Client: The target is proteasome subunit beta: MEANTRSTGRLPAAFLTPGSSSFMDFLGEHQPEMLPGNRQLPPVQGVIEAPHGTTIVAVTFPGGVVLAGDRRATMGNMIAQRDIEKVFPADEYSAVGIAGTAGLAVEMVKLFQLELEHFEKVEGAQLSLEGKANRLSTMIRSNLGMAMQGLAVVPLFAGYDVDRGRGRIFSYDVTGGRSEERHFATTGSGSVFARGAMKKLFRDDLTEEQATTLVVQALYDAADDDSATGGPDVARRIYPIITVITEDGFRRLGEDEAAELAGSVLQARLEQPDGPRAALL

The starting minibinder is: SETFKEKLFKILKNAWPNITREEVDKVVDKVYDLVKESFGDDVPEKEIEYFLDEVKIYLMMAHIENMIHNQ

The predicted pose of the binder on its target:
Amino acid sequence: MEANTRSTGRLPAAFLTPGSSSFMDFLGEHQPEMLPGNRQLPPVQGVIEAPHGTTIVAVTFPGGVVLAGDRRATMGNMIAQRDIEKVFPADEYSAVGIAGTAGLAVEMVKLFQLELEHFEKVEGAQLSLEGKANRLSTMIRSNLGMAMQGLAVVPLFAGYDVDRGRGRIFSYDVTGGRSEERHFATTGSGSVFARGAMKKLFRDDLTEEQATTLVVQALYDAADDDSATGGPDVARRIYPIITVITEDGFRRLGEDEAAELAGSVLQARLEQPDGPRAALL
Amino acid sequence: SETFKEKLFKILKNAWPNITREEVDKVVDKVYDLVKESFGDDVPEKEIEYFLDEVKIYLMMAHIENMIHNQ
Repeated sequence: MEANTRSTGRLPAAFLTPGSSSFMDFLGEHQPEMLPGNRQLPPVQGVIEAPHGTTIVAVTFPGGVVLAGDRRATMGNMIAQRDIEKVFPADEYSAVGIAGTAGLAVEMVKLFQLELEHFEKVEGAQLSLEGKANRLSTMIRSNLGMAMQGLAVVPLFAGYDVDRGRGRIFSYDVTGGRSEERHFATTGSGSVFARGAMKKLFRDDLTEEQATTLVVQALYDAADDDSATGGPDVARRIYPIITVITEDGFRRLGEDEAAELAGSVLQARLEQPDGPRAALL
Repeated sequence: SETFKEKLFKILKNAWPNITREEVDKVVDKVYDLVKESFGDDVPEKEIEYFLDEVKIYLMMAHIENMIHNQ
């Protein structure tokens, strides 16, 4: 009815209403061909080549959650980069593990951060942790489905649920299907090796220090068996990115802190190359 | 108007320092013309800020699509 009303240079009330994507709704009604995913783009020339290999792990502990990742990008049989980052803050109480080609993962993280900030600005409150996890699922399913071809892994999402008072982990499939993991999760080329380690090392009563050690042990096992996963590089001082999310928010371990932790694991591996032994019974 | 376009580009450049002007200009011009026809030239600045967040999301999605197709 009011489609041609330019009366005051005012935005329609829908643009000022919390909880909507009003510009996307506007495009859907008036210019659907401009929606992401509906645009006519040039055909892709050649193959989009994604980095191969990545291991990202997450584990809960009573105080929160740890999310960590290796540093290697592999193209074919060669190490393309030794120091890429695969774990990023999403907001104050959450983080995402993701890797991809030519900065694609970083740009997708920026988009996710922007979506969360927009919601918070409009609503005056953050999404619940489930709401954040669902927003990422929607991104995977919708206009960013083609972007998954450029990712080395399906993302992992972890955060501290301020309403429930605990850390939580969400995993995804390639269609954007979402699952919650009770204790720990892994993704990437080394995920099965990391998961094996985590099954033996997980305890309900982990301290924060023990949880960060556990993820380093798991990433070490992944690097030990998966050539596309990077292990600690003492000579270059390149260590896993390790992040911890608690009621106090997101924290990334500093370089010296990560070096000390990785050094402790390496020292123990001099005596036990395959890592800590589990009881048979 | 030109002021709206300048504000939009300035905000986008601050958010994405590596985004190129050419990547943005084609999309911005199309979006700007559509917005101008629908809402007029002199939208109050407070309302522009809410609108710009939505446009930023759209342009980032378009940027990602272009990265996929230009790799």

Consultant: All structures and outcomes here come from a structural model, so they are plausible predictions that no measurement has confirmed.

Client: What does P44I/A62F/N66F do to the binder?

Consultant: Predicted affinity decreases sharply. Binder N66 originally hydrogen-bonds to target R39, which A62 just grazes. Two phenylalanines may crowd that spot, but the variant cannot be placed reliably, so this is an inference.

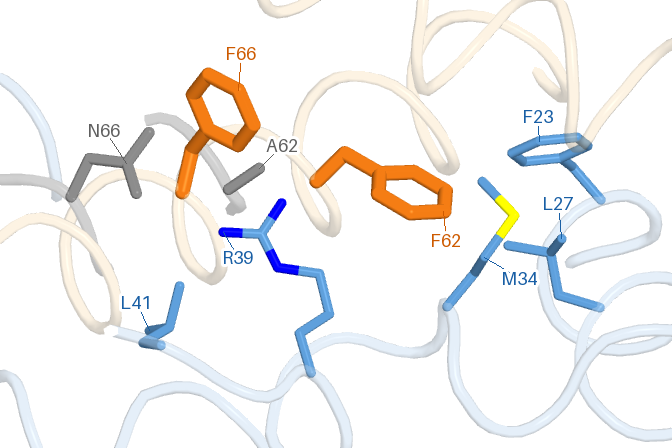
N66F and A62F laid onto the earlier pose near target R39 and L41, with old side chains gray, new ones orange and target residues blue. These views use one predicted model apiece and draw its polar contacts as dashes; only those that persist from model to model count as bonds in the text.

Client: What about W16I/M60L/M61K?

Consultant: It is predicted to bind better and becomes the working design. Binder K61 keeps methionine's contacts with target P36 and L111, loses M24 and adds a salt bridge to E115. Lysine plausibly suits this site because its carbon chain packs while its tip pairs with the acid. Binder L60 adds target K110 to its L111 contact, and binder I16 reaches target R39 through packing and a backbone hydrogen bond. Any of the three could contribute.

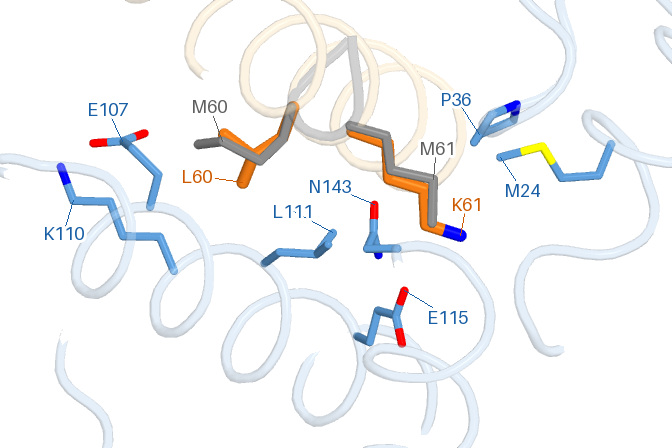
M61K and M60L with target P36, K110, L111 and E115.

Client: How does F9Y/E47M/Y50F compare with that?

Consultant: The calculation disfavors it. Binder Y9 loses phenylalanine's contacts with target Q31 and M34. Binder M47 gives up a salt bridge to target R10 and a hydrogen bond to the L11 backbone, while binder F50 lacks the hydroxyl that bonds to target K121's backbone. The binder shifts, and new packing against target F15 apparently fails to compensate.

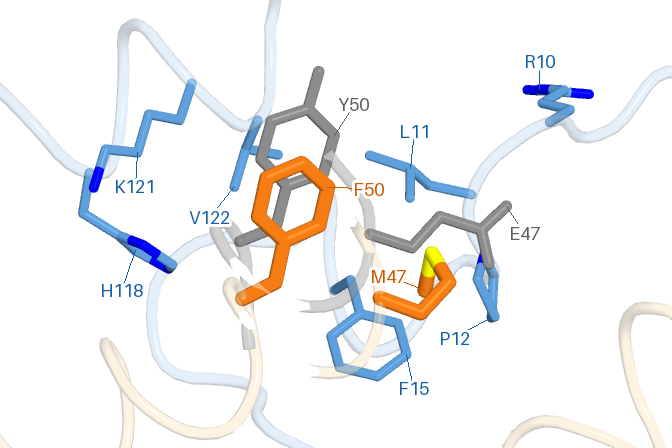
Y50F and E47M with target R10, L11, F15 and K121.

Client: And F39Q/Y50E/I68F?

Consultant: This variant is predicted to bind worse. Binder E50 still touches target V122 but loses K121. Binder Q39 puts a polar group beside target L11, and binder F68 trades target L104 for I48 and Q149 while keeping M146. Removing two aromatic rings may cost more than the new one returns.

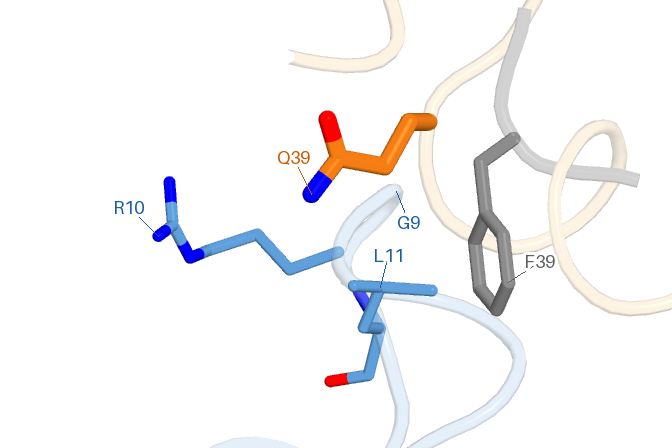
F39Q near target G9, R10 and L11, with the old binder laid onto the new pose.

Client: What happens with K5P/A62V/I68L?

Consultant: Predicted affinity increases, and these swaps join the working design. Binder V62 rests against target R39, where alanine offered a backbone hydrogen bond. Binder P5 retains target F26, and binder L68 retains target M146. Elsewhere, binder K13 gains target Q31 and M34, so the benefit may partly reflect a subtle resettling.

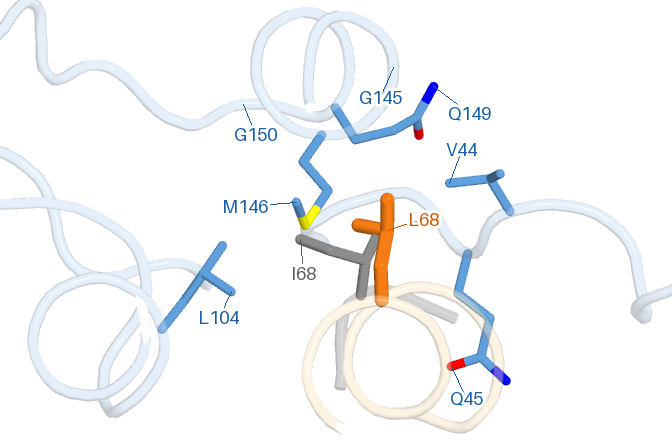
I68L with target V44, L104 and M146.

Client: How does F4V/V62F/N70M fare?

Consultant: It is strongly disfavored by the calculation, with no dependable binding geometry. It removes the binder F4 ring from target L11 and F15, and again puts phenylalanine beside target R39. Both variants containing F62 fare badly, suggesting limited room, though neither isolates that swap.

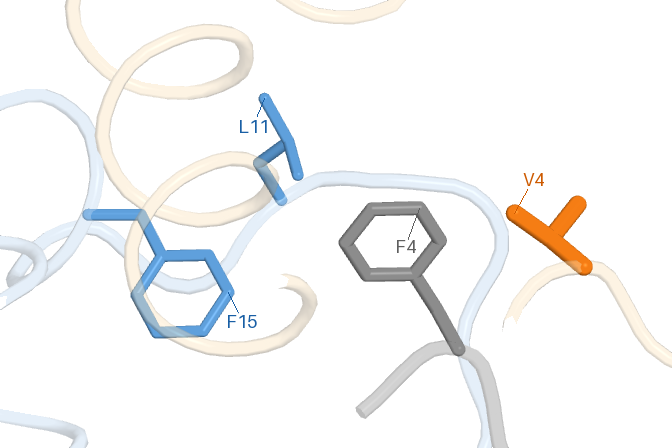
F4V laid onto the earlier pose beside target L11 and F15.

Client: And E49Y/E54D/L68K?

Consultant: Predicted affinity falls steeply. Binder Y49 loses the salt bridge to target K121. The shorter binder D54 still bonds to the backbone of target S22 and F23 but no longer reaches H118. Binder K68 leaves target M146 for L104 and the N143 backbone, bringing a charge to a largely nonpolar patch that probably suits it poorly.

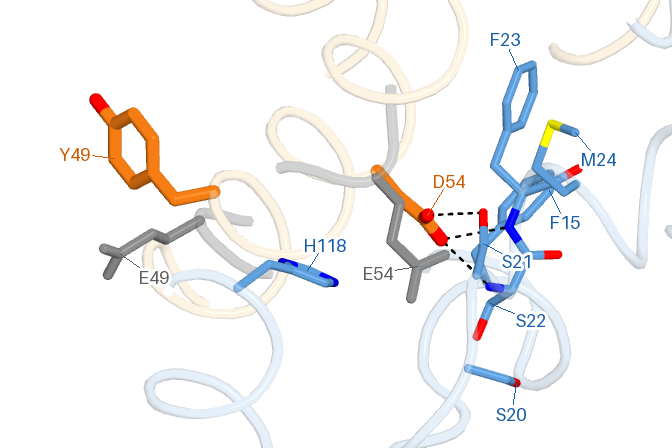
E54D and E49Y with target S21, S22, F23 and H118.

Client: What does L8A/Y50R/D53T give?

Consultant: Binding is predicted to worsen. Binder R50 leaves target K121 and bonds to the backbone of L16 and T17. Binder T53 still touches target H118 but loses aspartate's hydrogen bond to it and the salt bridge to K121. Binder L8 has little target contact to lose, so any effect there may be internal.

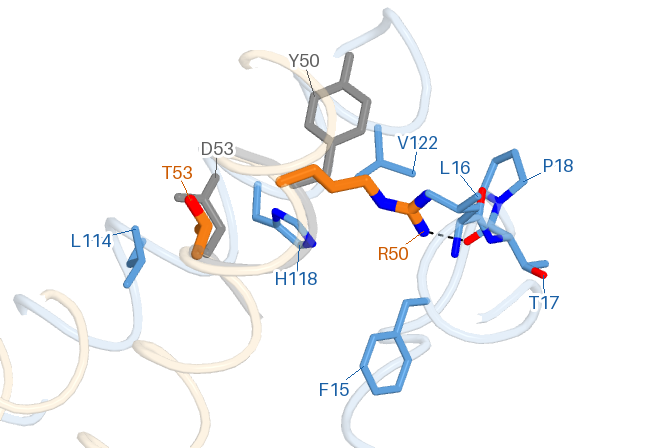
Y50R and D53T with target L16, T17, H118 and V122.

Client: What about R21Y/Y50F/K56N?

Consultant: It is predicted to bind far worse, and its placement is uncertain. The swaps remove the binder R21 charge that pairs with target E107, the binder Y50 hydroxyl that bonds to target K121, and the long binder K56 chain that lies against target L114. Their separate costs are unknown.

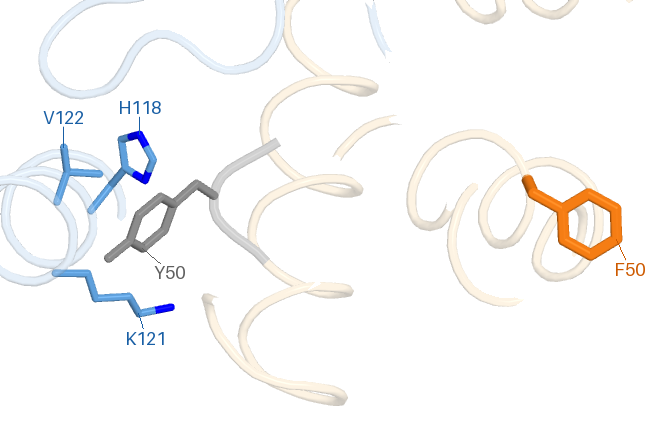
Y50F laid onto the earlier pose near target H118, K121 and V122.

Client: And V24I/E49D/D53S?

Consultant: The calculation favors it, making it the working design. Binder S53 keeps the hydrogen bond to target H118, and binder D49 still touches target K121, but both salt bridges to that lysine disappear. Binder I24 has no stable target contact. The contacts do not readily explain the gain, though they suggest those bridges are dispensable, as is binder Y50's hydrogen bond, which also goes.

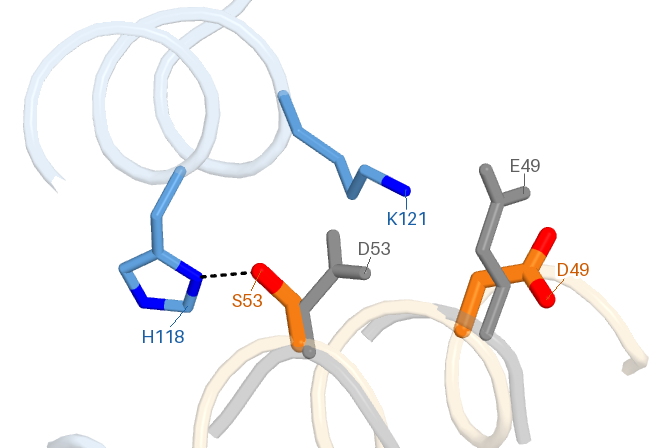
D53S and E49D with target H118 and K121.

Client: How does K13T/N66W/H69Y do?

Consultant: Predicted affinity decreases. Binder T13 loses the hydrogen bond to target Q31, and binder W66 loses the one to target R39. Binder Y69 preserves the bond to target P42's backbone but lets go of L41. The missing polar contacts are a plausible cause.

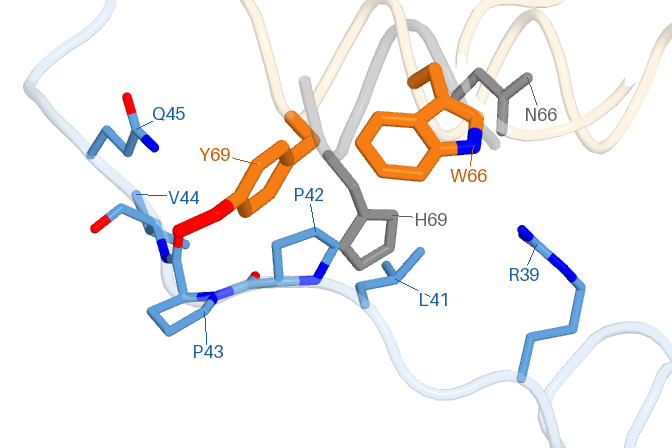
H69Y and N66W with target R39, L41, P42 and V44.

Client: What comes of F39K/D42N/M67F?

Consultant: The calculation heavily disfavors it and yields no trustworthy arrangement. In the working design, binder F39 lies against target R10 and L11, where lysine could meet charge repulsion. Binder M67 fits against target G103 and E107, where a rigid ring might clash. Binder D42 has no lasting target contact.

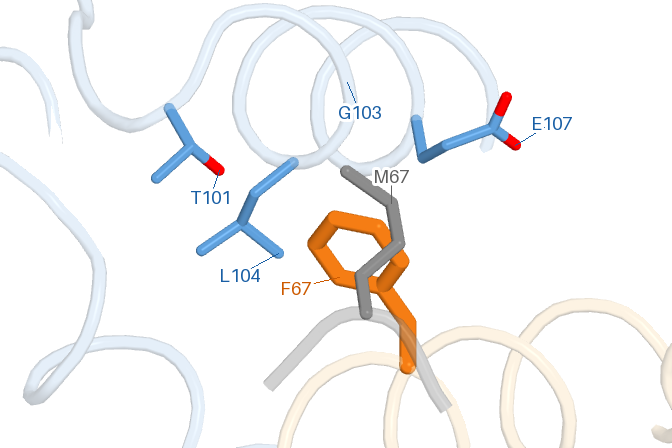
M67F with target T101, G103, L104 and E107.

Client: And R21E/S53E/E54L?

Consultant: It is predicted to bind worse. Binder E21 pairs with target K110 but sits near the like-charged E107, while binder E53 restores a salt bridge to target K121. Binder L54 still touches target F23 and H118 but cannot reproduce glutamate's hydrogen bonds to the backbone of S21, S22 and F23. The new bridges seem insufficient to make up for that.

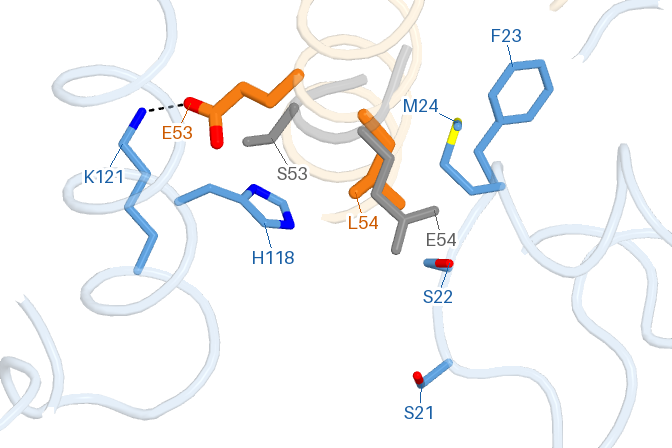
E54L and S53E with target S21, S22, F23, H118 and K121.

Client: What about S53Q/E54N/H69M?

Consultant: There is a large decrease in predicted affinity. Binder Q53 maintains serine's contacts, but binder N54 abandons the target's S21 to F23 backbone and bonds to H118. Binder M69 keeps target L41 while losing V44 and the P42 hydrogen bond. Releasing two backbone attachments together may explain the drop.

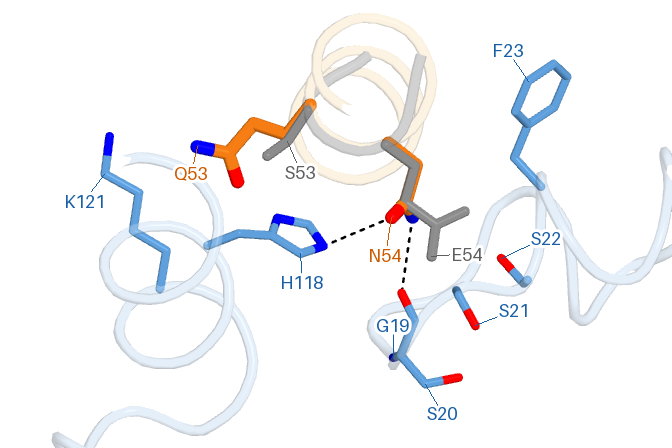
E54N and S53Q with target S21, S22, F23 and H118.

Client: How does Y50L/V62N/L68I compare?

Consultant: Predicted affinity is essentially unchanged, and the working design stays. Binder L50 covers target K121 and V122 as tyrosine does, so a ring appears optional there. Binder N62 adds a hydrogen bond to target R39, while binder I68 keeps target M146 and A147 but loses L104. Small gains and losses may cancel.

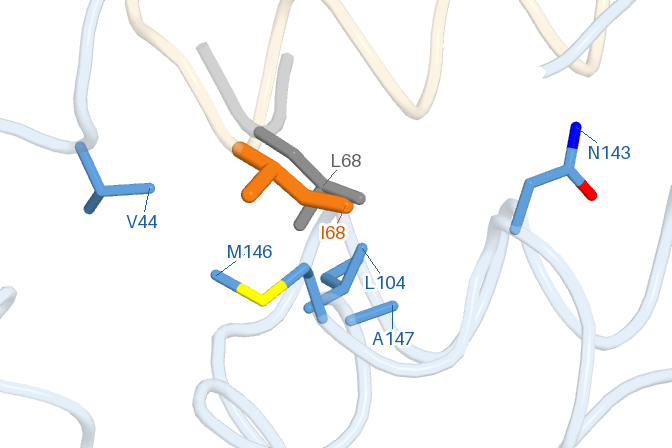
L68I with target L104, M146 and A147.

Client: And R21K/Y58V/H69I?

Consultant: This variant is predicted to bind much worse. Binder Y58 nestles among target F23, M24, L27 and P36 and bonds to the M34 backbone; valine holds none of these. Binder I69 loses histidine's contacts, although binder K21 keeps the bridge to target E107. The binder shifts, plausibly because the tyrosine's site is left unfilled.

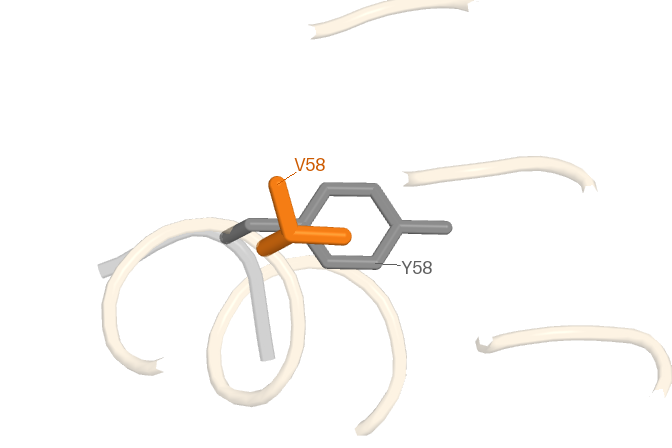
Y58V with the old binder laid onto the new pose and no target residue close enough to draw.

Client: What does L12I/E54P/V55E do?

Consultant: It is strongly disfavored by the calculation, and no reliable complex emerges. All three original binder residues touch target F23. Proline removes E54's hydrogen bonds and probably distorts the binder's third helix, while E55 would press a charge against that aromatic ring.

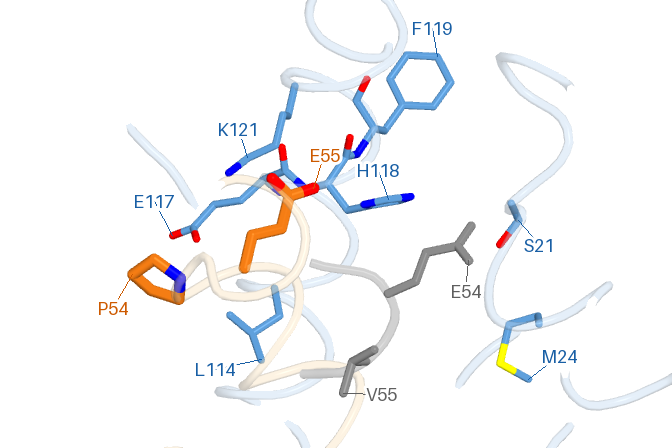
E54P and V55E laid onto the earlier pose near target S21, M24 and H118.

Client: Which design is best overall?

Consultant: The working design carrying K5P/W16I/V24I/E49D/D53S/M60L/M61K/A62V/I68L. It is predicted to bind far better than the start, with a confidently modelled interface.

Its sequence is: SETFPEKLFKILKNAIPNITREEIDKVVDKVYDLVKESFGDDVPEKEIDYFLSEVKIYLLKVHIENMLHNQ

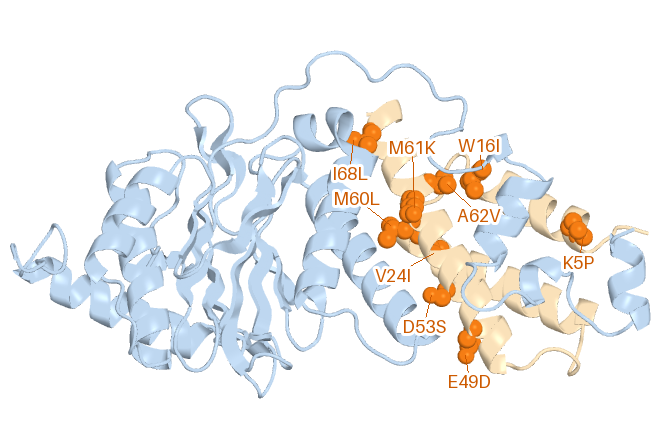
The final complex, with the target pale blue, the binder pale orange and side chains that differ from the start as orange spheres.

Client: So what does this target want from a binder?

Consultant: The predictions favor a long helix combining nonpolar packing with hydrogen bonds to the target's backbone, though grouped swaps make each preference an inference. On the binder, that means glutamate at 54 for target S21 to F23, tyrosine at 58 for target F23 and M34, and histidine at 69 for target P42. Nonpolar binder L12, F51 and V55 also surround target F23, while binder F9 and F39 cover target F26 and L11 respectively.

The favored design pairs binder K61 with target E115, binder R21 with target E107, and binder N66 with target R39. Binder position 53 takes a small serine, 50 takes tyrosine or leucine, 62 takes a compact valine or asparagine, and 68 takes leucine or isoleucine against target M146.

The predictions argue against bulky rings at binder 62, 66 or 67, charges at 39, 55 or 68, shrinking Y58, and replacing E54, even with aspartate. Extra salt bridges to target K121 appear to be no substitute for those fitted contacts.